Side-chain substitutions in a minibinder for bacterial flavin reductase

The starting design is an 89-residue helical minibinder that lies against a bacterial flavin reductase, mainly through its third and fourth helices and its tail.

Target sequence: MEDKPAHRRLLNGVYVIGAKHSGRVNAMTAAWVTRVAFEPPLIAVAIGPERYTHDMIAQSGYFTINILKKGQEKIGAHFGLQSGRDTDKMKGIKYREAKSGAPILEDAPAWIECKVIERVSAGDHTIFIGEVVNECVREDFEPLPYRSEDYYG

Starting design: MKIDKSNMDKETARKGLKAIKKALFGKNSGEDPRELARELARAALEKFGEEIPEDIDDMSLLDLLKLLYKLFKKHDGDVDEEFAQFMNI

Co-folded model of the target and the binder:
């Protein structure tokens, strides 16, 4: 008789976090993304240190946030259920590089480019705090909420 | 309490899924995440009295994760957090 505990009931979107380092471009799906300051505009992203993208962000000092909309679950699965160590997740994906080189997905309805200003260890994740240095909303959209059924059901 | 000779309970399922995640994403795991997922799937199917698919040895990691999700959801209830962790969620 296990109900979902309160801390698991926070709202979670689905985002694709991109980075470029040493000529390699990669991205990964994440949900733990939030605004944390108005001035300057800061965003926090929690990323597991085992993920390939983690070290790319730490070393490059930049990342992009590609905001997914309802209907883009396949994009979320593509970047979330593969390791960039083992496959080129960008192959066959239409994207361009932000000023930092981090990928902006052509199909993302909105995106943000961040410069890392701080990172903090938080148990089994690193919190990267990034200052917004560029951003775009391409269209109105309904954000994609995370549901396990969309990926495993 | 559903403890049997396979020790397939919710805690064992969580540990198995965590090991698969570590093998998939870890730098120096050395373990094959697909093999770990197949082993966990076989143990769960046997515990729950379900038929083992004829093609289980050919299933991709994603196919095995889908199989495990369906199986644990049917028999163990809420396992969403354990599966969300593959998505860094």
């Amino acid at each position: 008789m296990e109900d979902k505990p309160a801390h698991r009931r926070l709202l979670n979107g689905v985002y694709v976090i991109g980075a470029k380092h040493s000529g390699r471009v990669n991205a990964m799906t994440a949900a733990w993304v939030t605004r944390v300051a108005f001035e300057p505009p800061l965003i926090a992203v929690a990323i597991g240190p085992e993920r390939y993208t983690h070290d790319m962000i730490a070393q490059s000092g930049y990342f992009t946030i590609n905001i997914l909309k309802k209907g883009q679950e396949k994009i979320g699965a593509h970047f979330g259920l593969q390791s960039g160590r083992d496959t080129d997740k960008m192959k066959g994906i239409k994207y361009r590089e932000a000023k930092s080189g981090a990928p902006i997905l052509e199909d993302a309805p909105a995106w943000i480019e961040c410069k890392v200003i701080e990172r903090v260890s938080a148990g089994d994740h690193t919190i990267f705090i990034g200052e917004v240095v560029n951003e775009c909303v391409r269209e109105d959209f309904e954000p994609l909420p995370y549901r396990s059924e969309d990926y495993y059901g | 309490m559903k403890i049997d000779k396979s020790n397939m309970d919710k805690e064992t399922a969580r540990k198995g899924l965590k090991a698969i995640k570590k093998a998939l994403f870890g730098k120096n795991s050395g373990e094959d995440p697909r093999e770990l997922a197949r082993e966990l799937a076989r143990a769960a199917l046997e515990k729950f009295g379900e038929e083992i698919p004829e093609d289980i040895d050919d299933m991709s990691l994603l196919d095995l994760l889908k199989l495990l999700y369906k199986l644990f959801k049917k028999h163990d209830g809420d396992v969403d957090e354990e599966f969300a962790q593959f998505m860094n969620i």

Binder helix 3 rests against the target's C-terminal segment, from S148 to G153. Helix 4 runs past target R8 and Y146, and the tail reaches the strand and loop around target A30 and A31. Helix 1 and the following loop meet target E50, R51, D55 and R85. All structures and binding effects here come from computational prediction, not from measurement. Each step modifies the parent sequence, meaning the best design so far, and is compared with it.

Step 1 is Y69->H in binder helix 3. Due to this substitution, the predicted interaction is undermined. The tyrosine lies against target S148, Y152 and G153, whereas the histidine variant cannot be placed reliably. A smaller, more polar ring probably covers this patch less well.

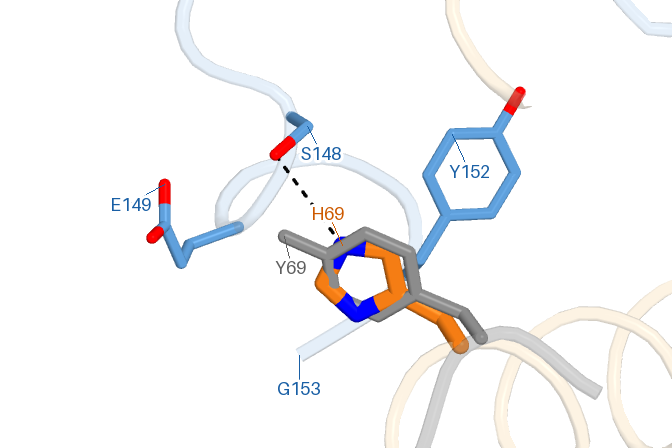
Y69->H beside target S148, E149, Y152 and G153, with the old side chain gray, the new one orange and target residues blue. The close-ups each come from a single predicted structure, whose polar contacts are dashed; the discussion ignores those that don't recur across predictions.

Step 2 combines K27->Y, Y69->H and A84->L. Following these substitutions, the modelled complex is less stable, and its arrangement is uncertain. In the parent, binder loop residue K27 forms a salt bridge with target D55, which tyrosine cannot keep, and A84 touches target Y146. Y69->H is unfavorable by itself, so this step says little about the other two.

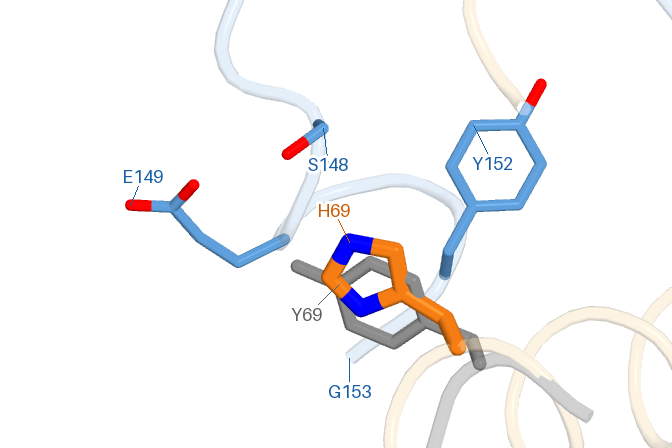
Y69->H with target S148, E149, Y152 and G153.

Step 3 tests A84->L alone, in binder helix 4. In silico, the variant's affinity declines relative to the parent sequence. Leucine still meets target Y146, but binder F25 loses contact with target E50, and binder F86 loses its backbone hydrogen bond to target R51. The extra bulk may push the binder slightly out of position.

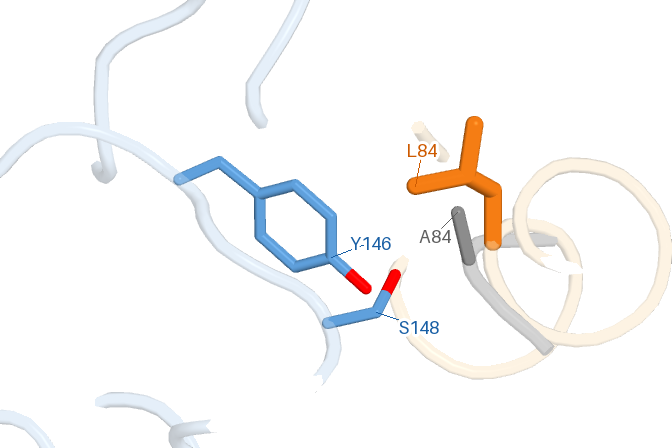
A84->L with target Y146 and S148.

Step 4 pairs L62->K in helix 3 with F83->I in helix 4. With both in place, the target is predicted to be engaged far worse than by the parent sequence, and no dependable binding mode emerges. Binder F83 normally leans on target Y152 and hydrogen-bonds to it through the backbone, while L62 only grazes target L81 and Y151. Losing the aromatic ring or putting a charge near these nonpolar groups could each be responsible.

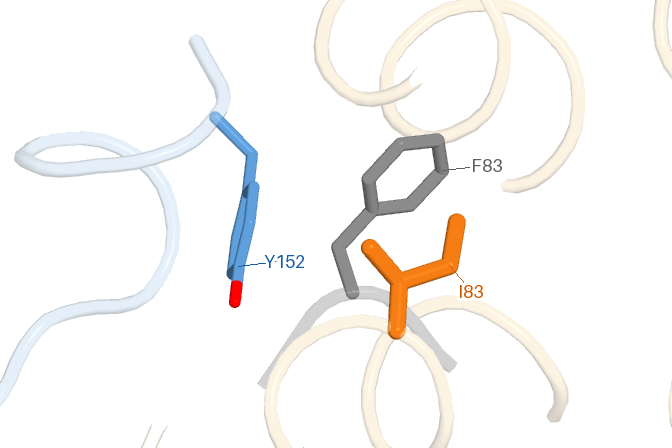
F83->I with target Y152.

Step 5 is N88->R in the binder's tail. Due to this substitution, the computed interaction is weakened, leaving the binder's position unclear. The asparagine fits against target M28 and A30 and hydrogen-bonds to target H125 and the backbone of A46 and G48. Arginine is probably too long for this recess and would bring a positive charge near target R51.

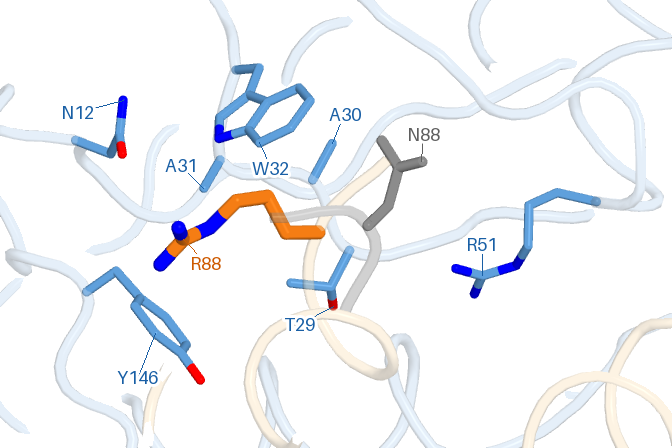
N88->R with target N12, T29, A30, A31, W32, R51 and Y146.

Step 6 is Y69->F. Following this substitution, the modelled complex is about equally stable. Phenylalanine keeps the contacts with target S148, Y152 and G153 and also touches E149, although binder D80 lets go of target S148 and binder F25 of target E50. Taken with the histidine result, this suggests that the six-membered ring matters more than the hydroxyl. The parent keeps its tyrosine.

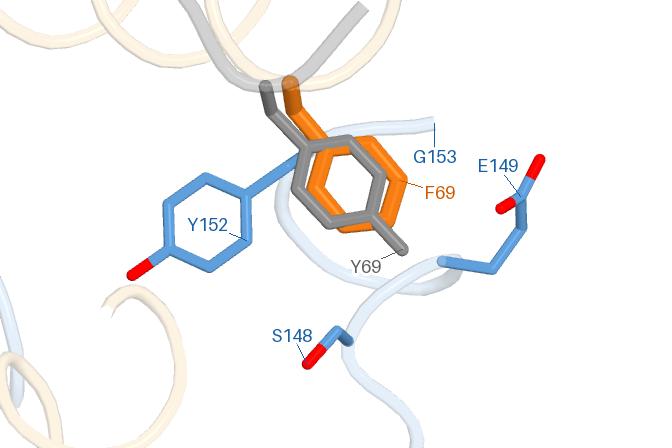
Y69->F with target S148, E149, Y152 and G153.

Step 7 combines F25->S and A84->S. In silico, affinity falls below that of the parent sequence, and the variant has no well-defined placement. Binder F25, in helix 1, spreads across target E50, R51 and S83, a surface serine is too small to cover. The second serine puts a polar group beside target Y146, and the two effects cannot be separated.

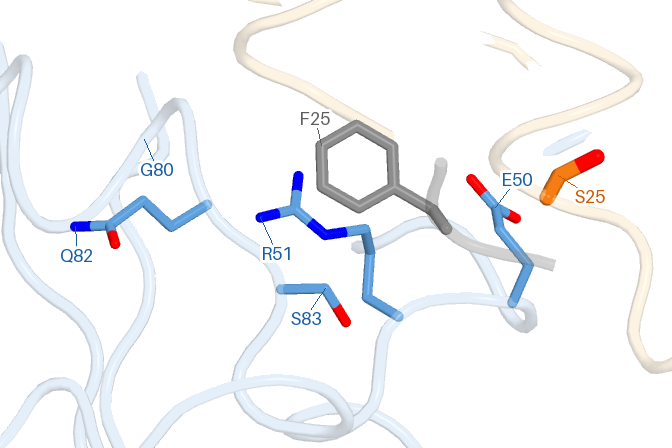
F25->S with target E50, R51, G80, Q82 and S83.

Step 8 is E81->R in helix 4. With arginine in place, the target is expected to be engaged worse than by the parent sequence. The glutamate forms a salt bridge with target R8, which the arginine hardly reaches. Binder D80 and A84 also lose their contacts with target S148 and Y146, so repulsion between the arginines may lift this part of the helix.

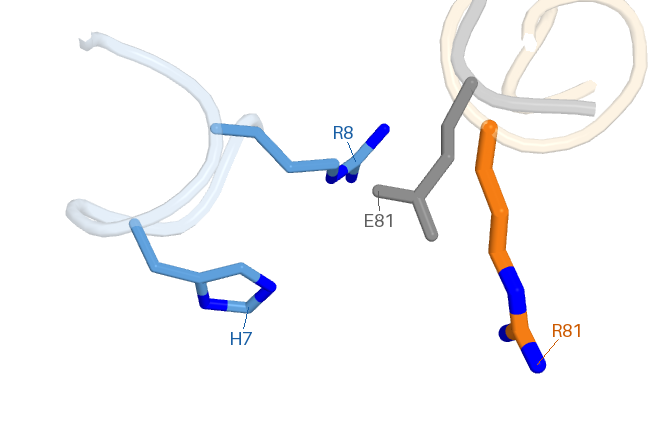
E81->R with target H7 and R8.

Step 9 is N88->G. Due to this substitution, the predicted interaction is reinforced. Glycine gives up the asparagine's hydrogen bonds and only brushes target T29, A30, A31 and R51, while binder F25 loses contact with target E50. These contacts do not explain the gain. Possibly a flexible residue without a side chain lets the tail settle with less strain. G88 joins the parent sequence.

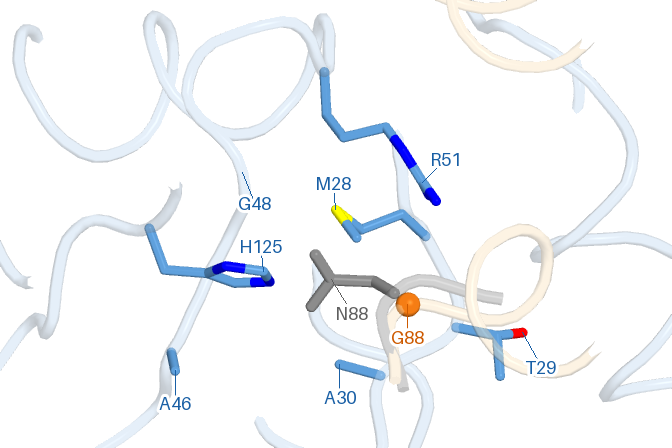
N88->G with target M28, T29, A30, A46, G48, R51 and H125.

Step 10 pairs Y69->K with F86->L. Following these substitutions, the modelled complex is less stable. The lysine still touches target Y152 and hydrogen-bonds to S148 and the backbone of G153, but it covers less of the segment than the ring does. Binder F86 sits against target L81 in the current parent, a contact that leucine makes only faintly, and binder D80 detaches from target S148. The new hydrogen bonds apparently do not make up for the loss of two aromatic side chains.

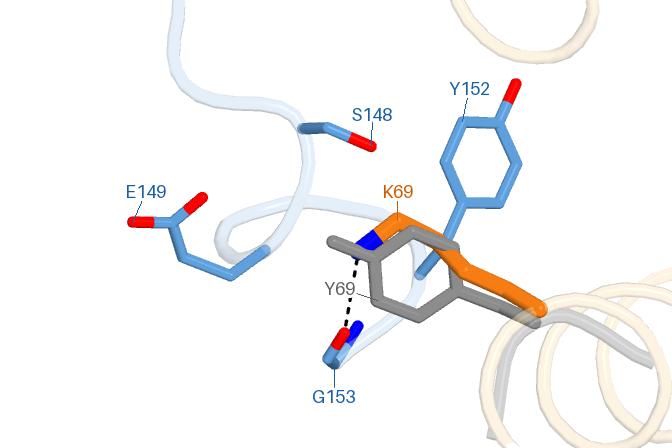
Y69->K with target S148, E149, Y152 and G153.

Step 11 combines K5->L in the binder's opening loop with K10->P in helix 1. In silico, affinity improves over the parent sequence. Neither lysine has a lasting contact with the target, nor does the new leucine. The proline, however, meets target M1, as binder D76 and V79 now do. This suggests a small new site for the target's N-terminus, though either substitution may contribute. Both are carried forward.

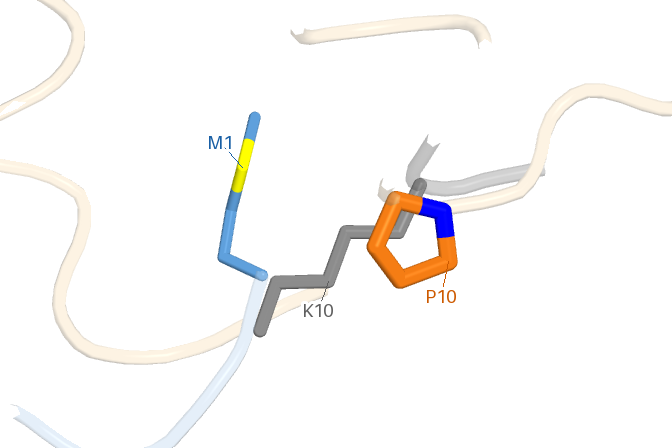
K10->P with target M1.

Step 12 is D78->K, in the binder loop before helix 4. With lysine in place, predicted engagement of the target is far worse than for the parent sequence. The aspartate lies against target K4 in this parent, whereas the lysine finds no steady partner. Binder P10, D76 and V79 all lose target M1. A positive charge near target K4 and R8 plausibly drives the N-terminal segment away.

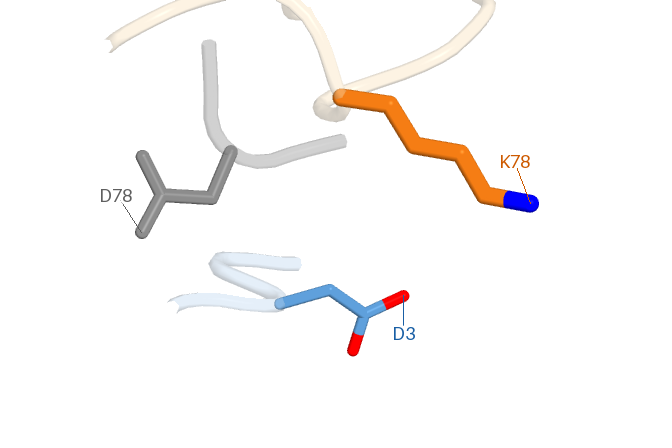
D78->K with target D3, the old binder laid onto the new pose.

Step 13 is P10->W. Due to this substitution, the computed interaction is undermined. Tryptophan does not take over the proline's contact with target M1, and binder D76 and V79 lose that residue too. Binder D80 also drops its backbone hydrogen bond to target S148. Since neither lysine nor tryptophan holds target M1 from here, the site seems to suit a compact residue.

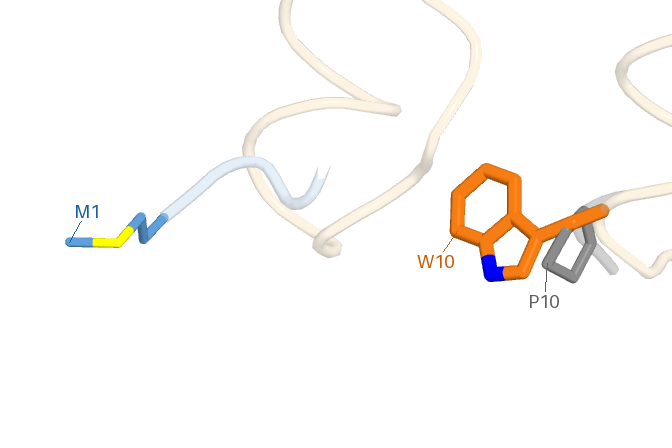
P10->W with target M1.

Step 14 combines F72->Y, E81->A and F83->N. Following these substitutions, the modelled complex is far less stable and has no trustworthy geometry. Binder F72 makes no regular target contact, but E81 touches target R8 and F83 lies against target Y152. No single cause is isolated, though both steps that replace F83 bring large predicted losses.

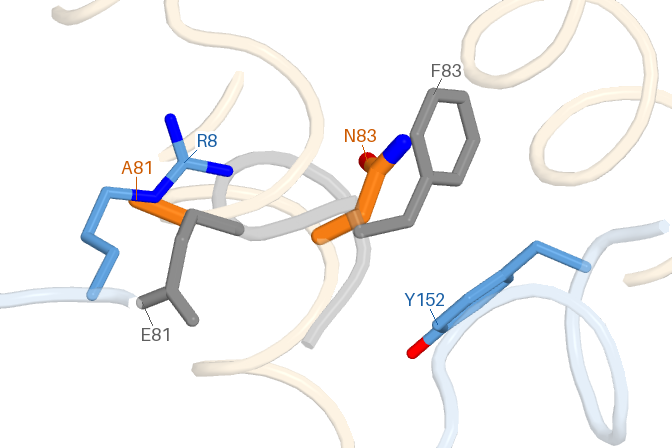
F83->N and E81->A with target R8 and Y152.

Step 15 combines K2->N, D76->F and I89->F. In silico, affinity rises above that of the parent sequence. Binder position 2 stays clear of the target, and F76 keeps the contact with target M1, now offering it a nonpolar ring. At the binder's last position, phenylalanine retains isoleucine's contacts with target A31, W32 and Y146, reaches N12 and gains a backbone hydrogen bond to H125. Binder F86 and M87 lose target L81 and T29, respectively. All three substitutions enter the parent sequence.

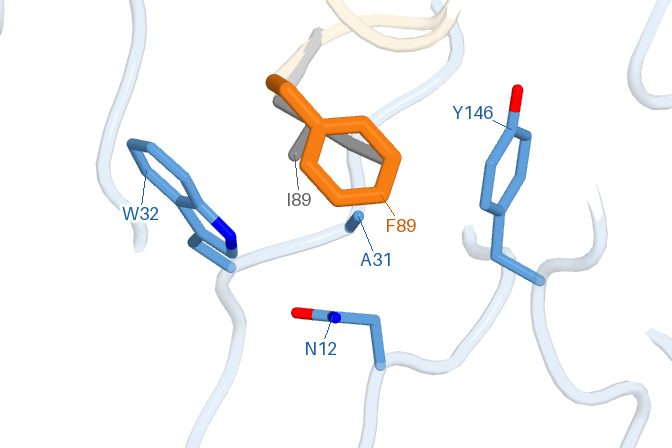
I89->F with target N12, A31, W32 and Y146.

Step 16 is the reversion F89->I. With isoleucine back in place, the target is predicted to be engaged far worse than by the parent sequence. Contacts with target A31, W32 and Y146 remain, but the N12 contact and the hydrogen bond to H125 disappear. This isolates F89 as a major contributor, probably because its flat ring fills the aromatic-lined site better.

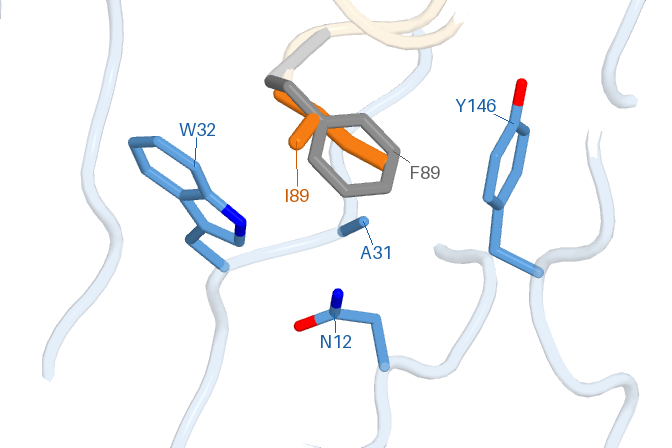
F89->I with target N12, A31, W32 and Y146.

Step 17 pairs D80->E with F89->L. Due to these substitutions, the predicted interaction is weakened. The longer acid in helix 4 adds hydrogen bonding to target S148 and touches R147. Leucine, like isoleucine, misses target N12 and H125. The missing ring is the likelier cause, although the glutamate is not tested alone.

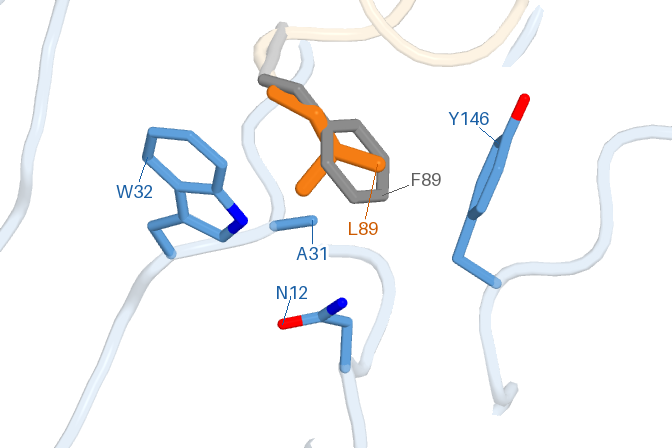
F89->L with target N12, A31, W32 and Y146.

The best design overall comes from step 15 and carries K2->N, K5->L, K10->P, D76->F, N88->G and I89->F. Its predicted binding is far better than that of the starting design, and its interface is modelled with confidence.

Final design: MNIDLSNMDPETARKGLKAIKKALFGKNSGEDPRELARELARAALEKFGEEIPEDIDDMSLLDLLKLLYKLFKKHFGDVDEEFAQFMGF

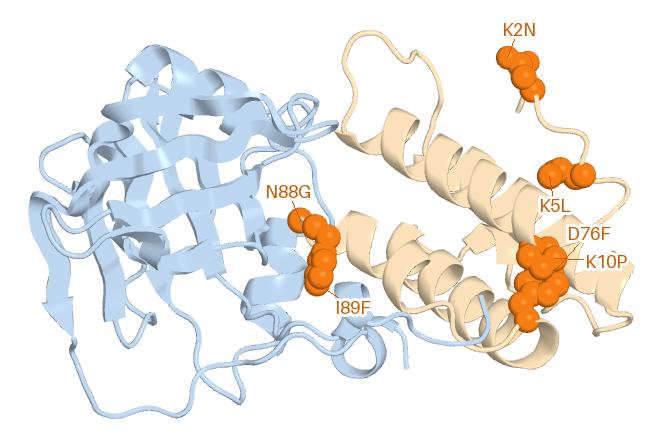
The whole final complex, with the target pale blue, the binder pale orange and side chains that differ from the start as orange spheres.

For this target, the predictions favor aromatic side chains at the main contact sites. The clearest case is binder F89, among target N12, A31, W32 and Y146, ideally preceded by glycine at 88. The target's C-terminal segment around Y152 prefers tyrosine or phenylalanine at binder position 69. Binder F83 beside target Y152 and F25 beside target R51 also appear worth keeping, though they are only replaced in combinations. Binder M87, against target L81, Y146 and Y151, and the salt bridges from binder K21, K27 and K73 persist in the final design without being tested individually.

Near target K4 and R8, the predictions favor acids at binder positions 78 and 81. A compact proline at 10, alongside F76 and V79, accommodates target M1, although a contact with a possibly mobile chain end deserves caution. They disfavor positive charge at 78 and 81, bulk at 10, 84 and 88, histidine at 69 and aliphatic replacements at 89. Extra hydrogen bonds alone are a poor guide to predicted binding at this interface.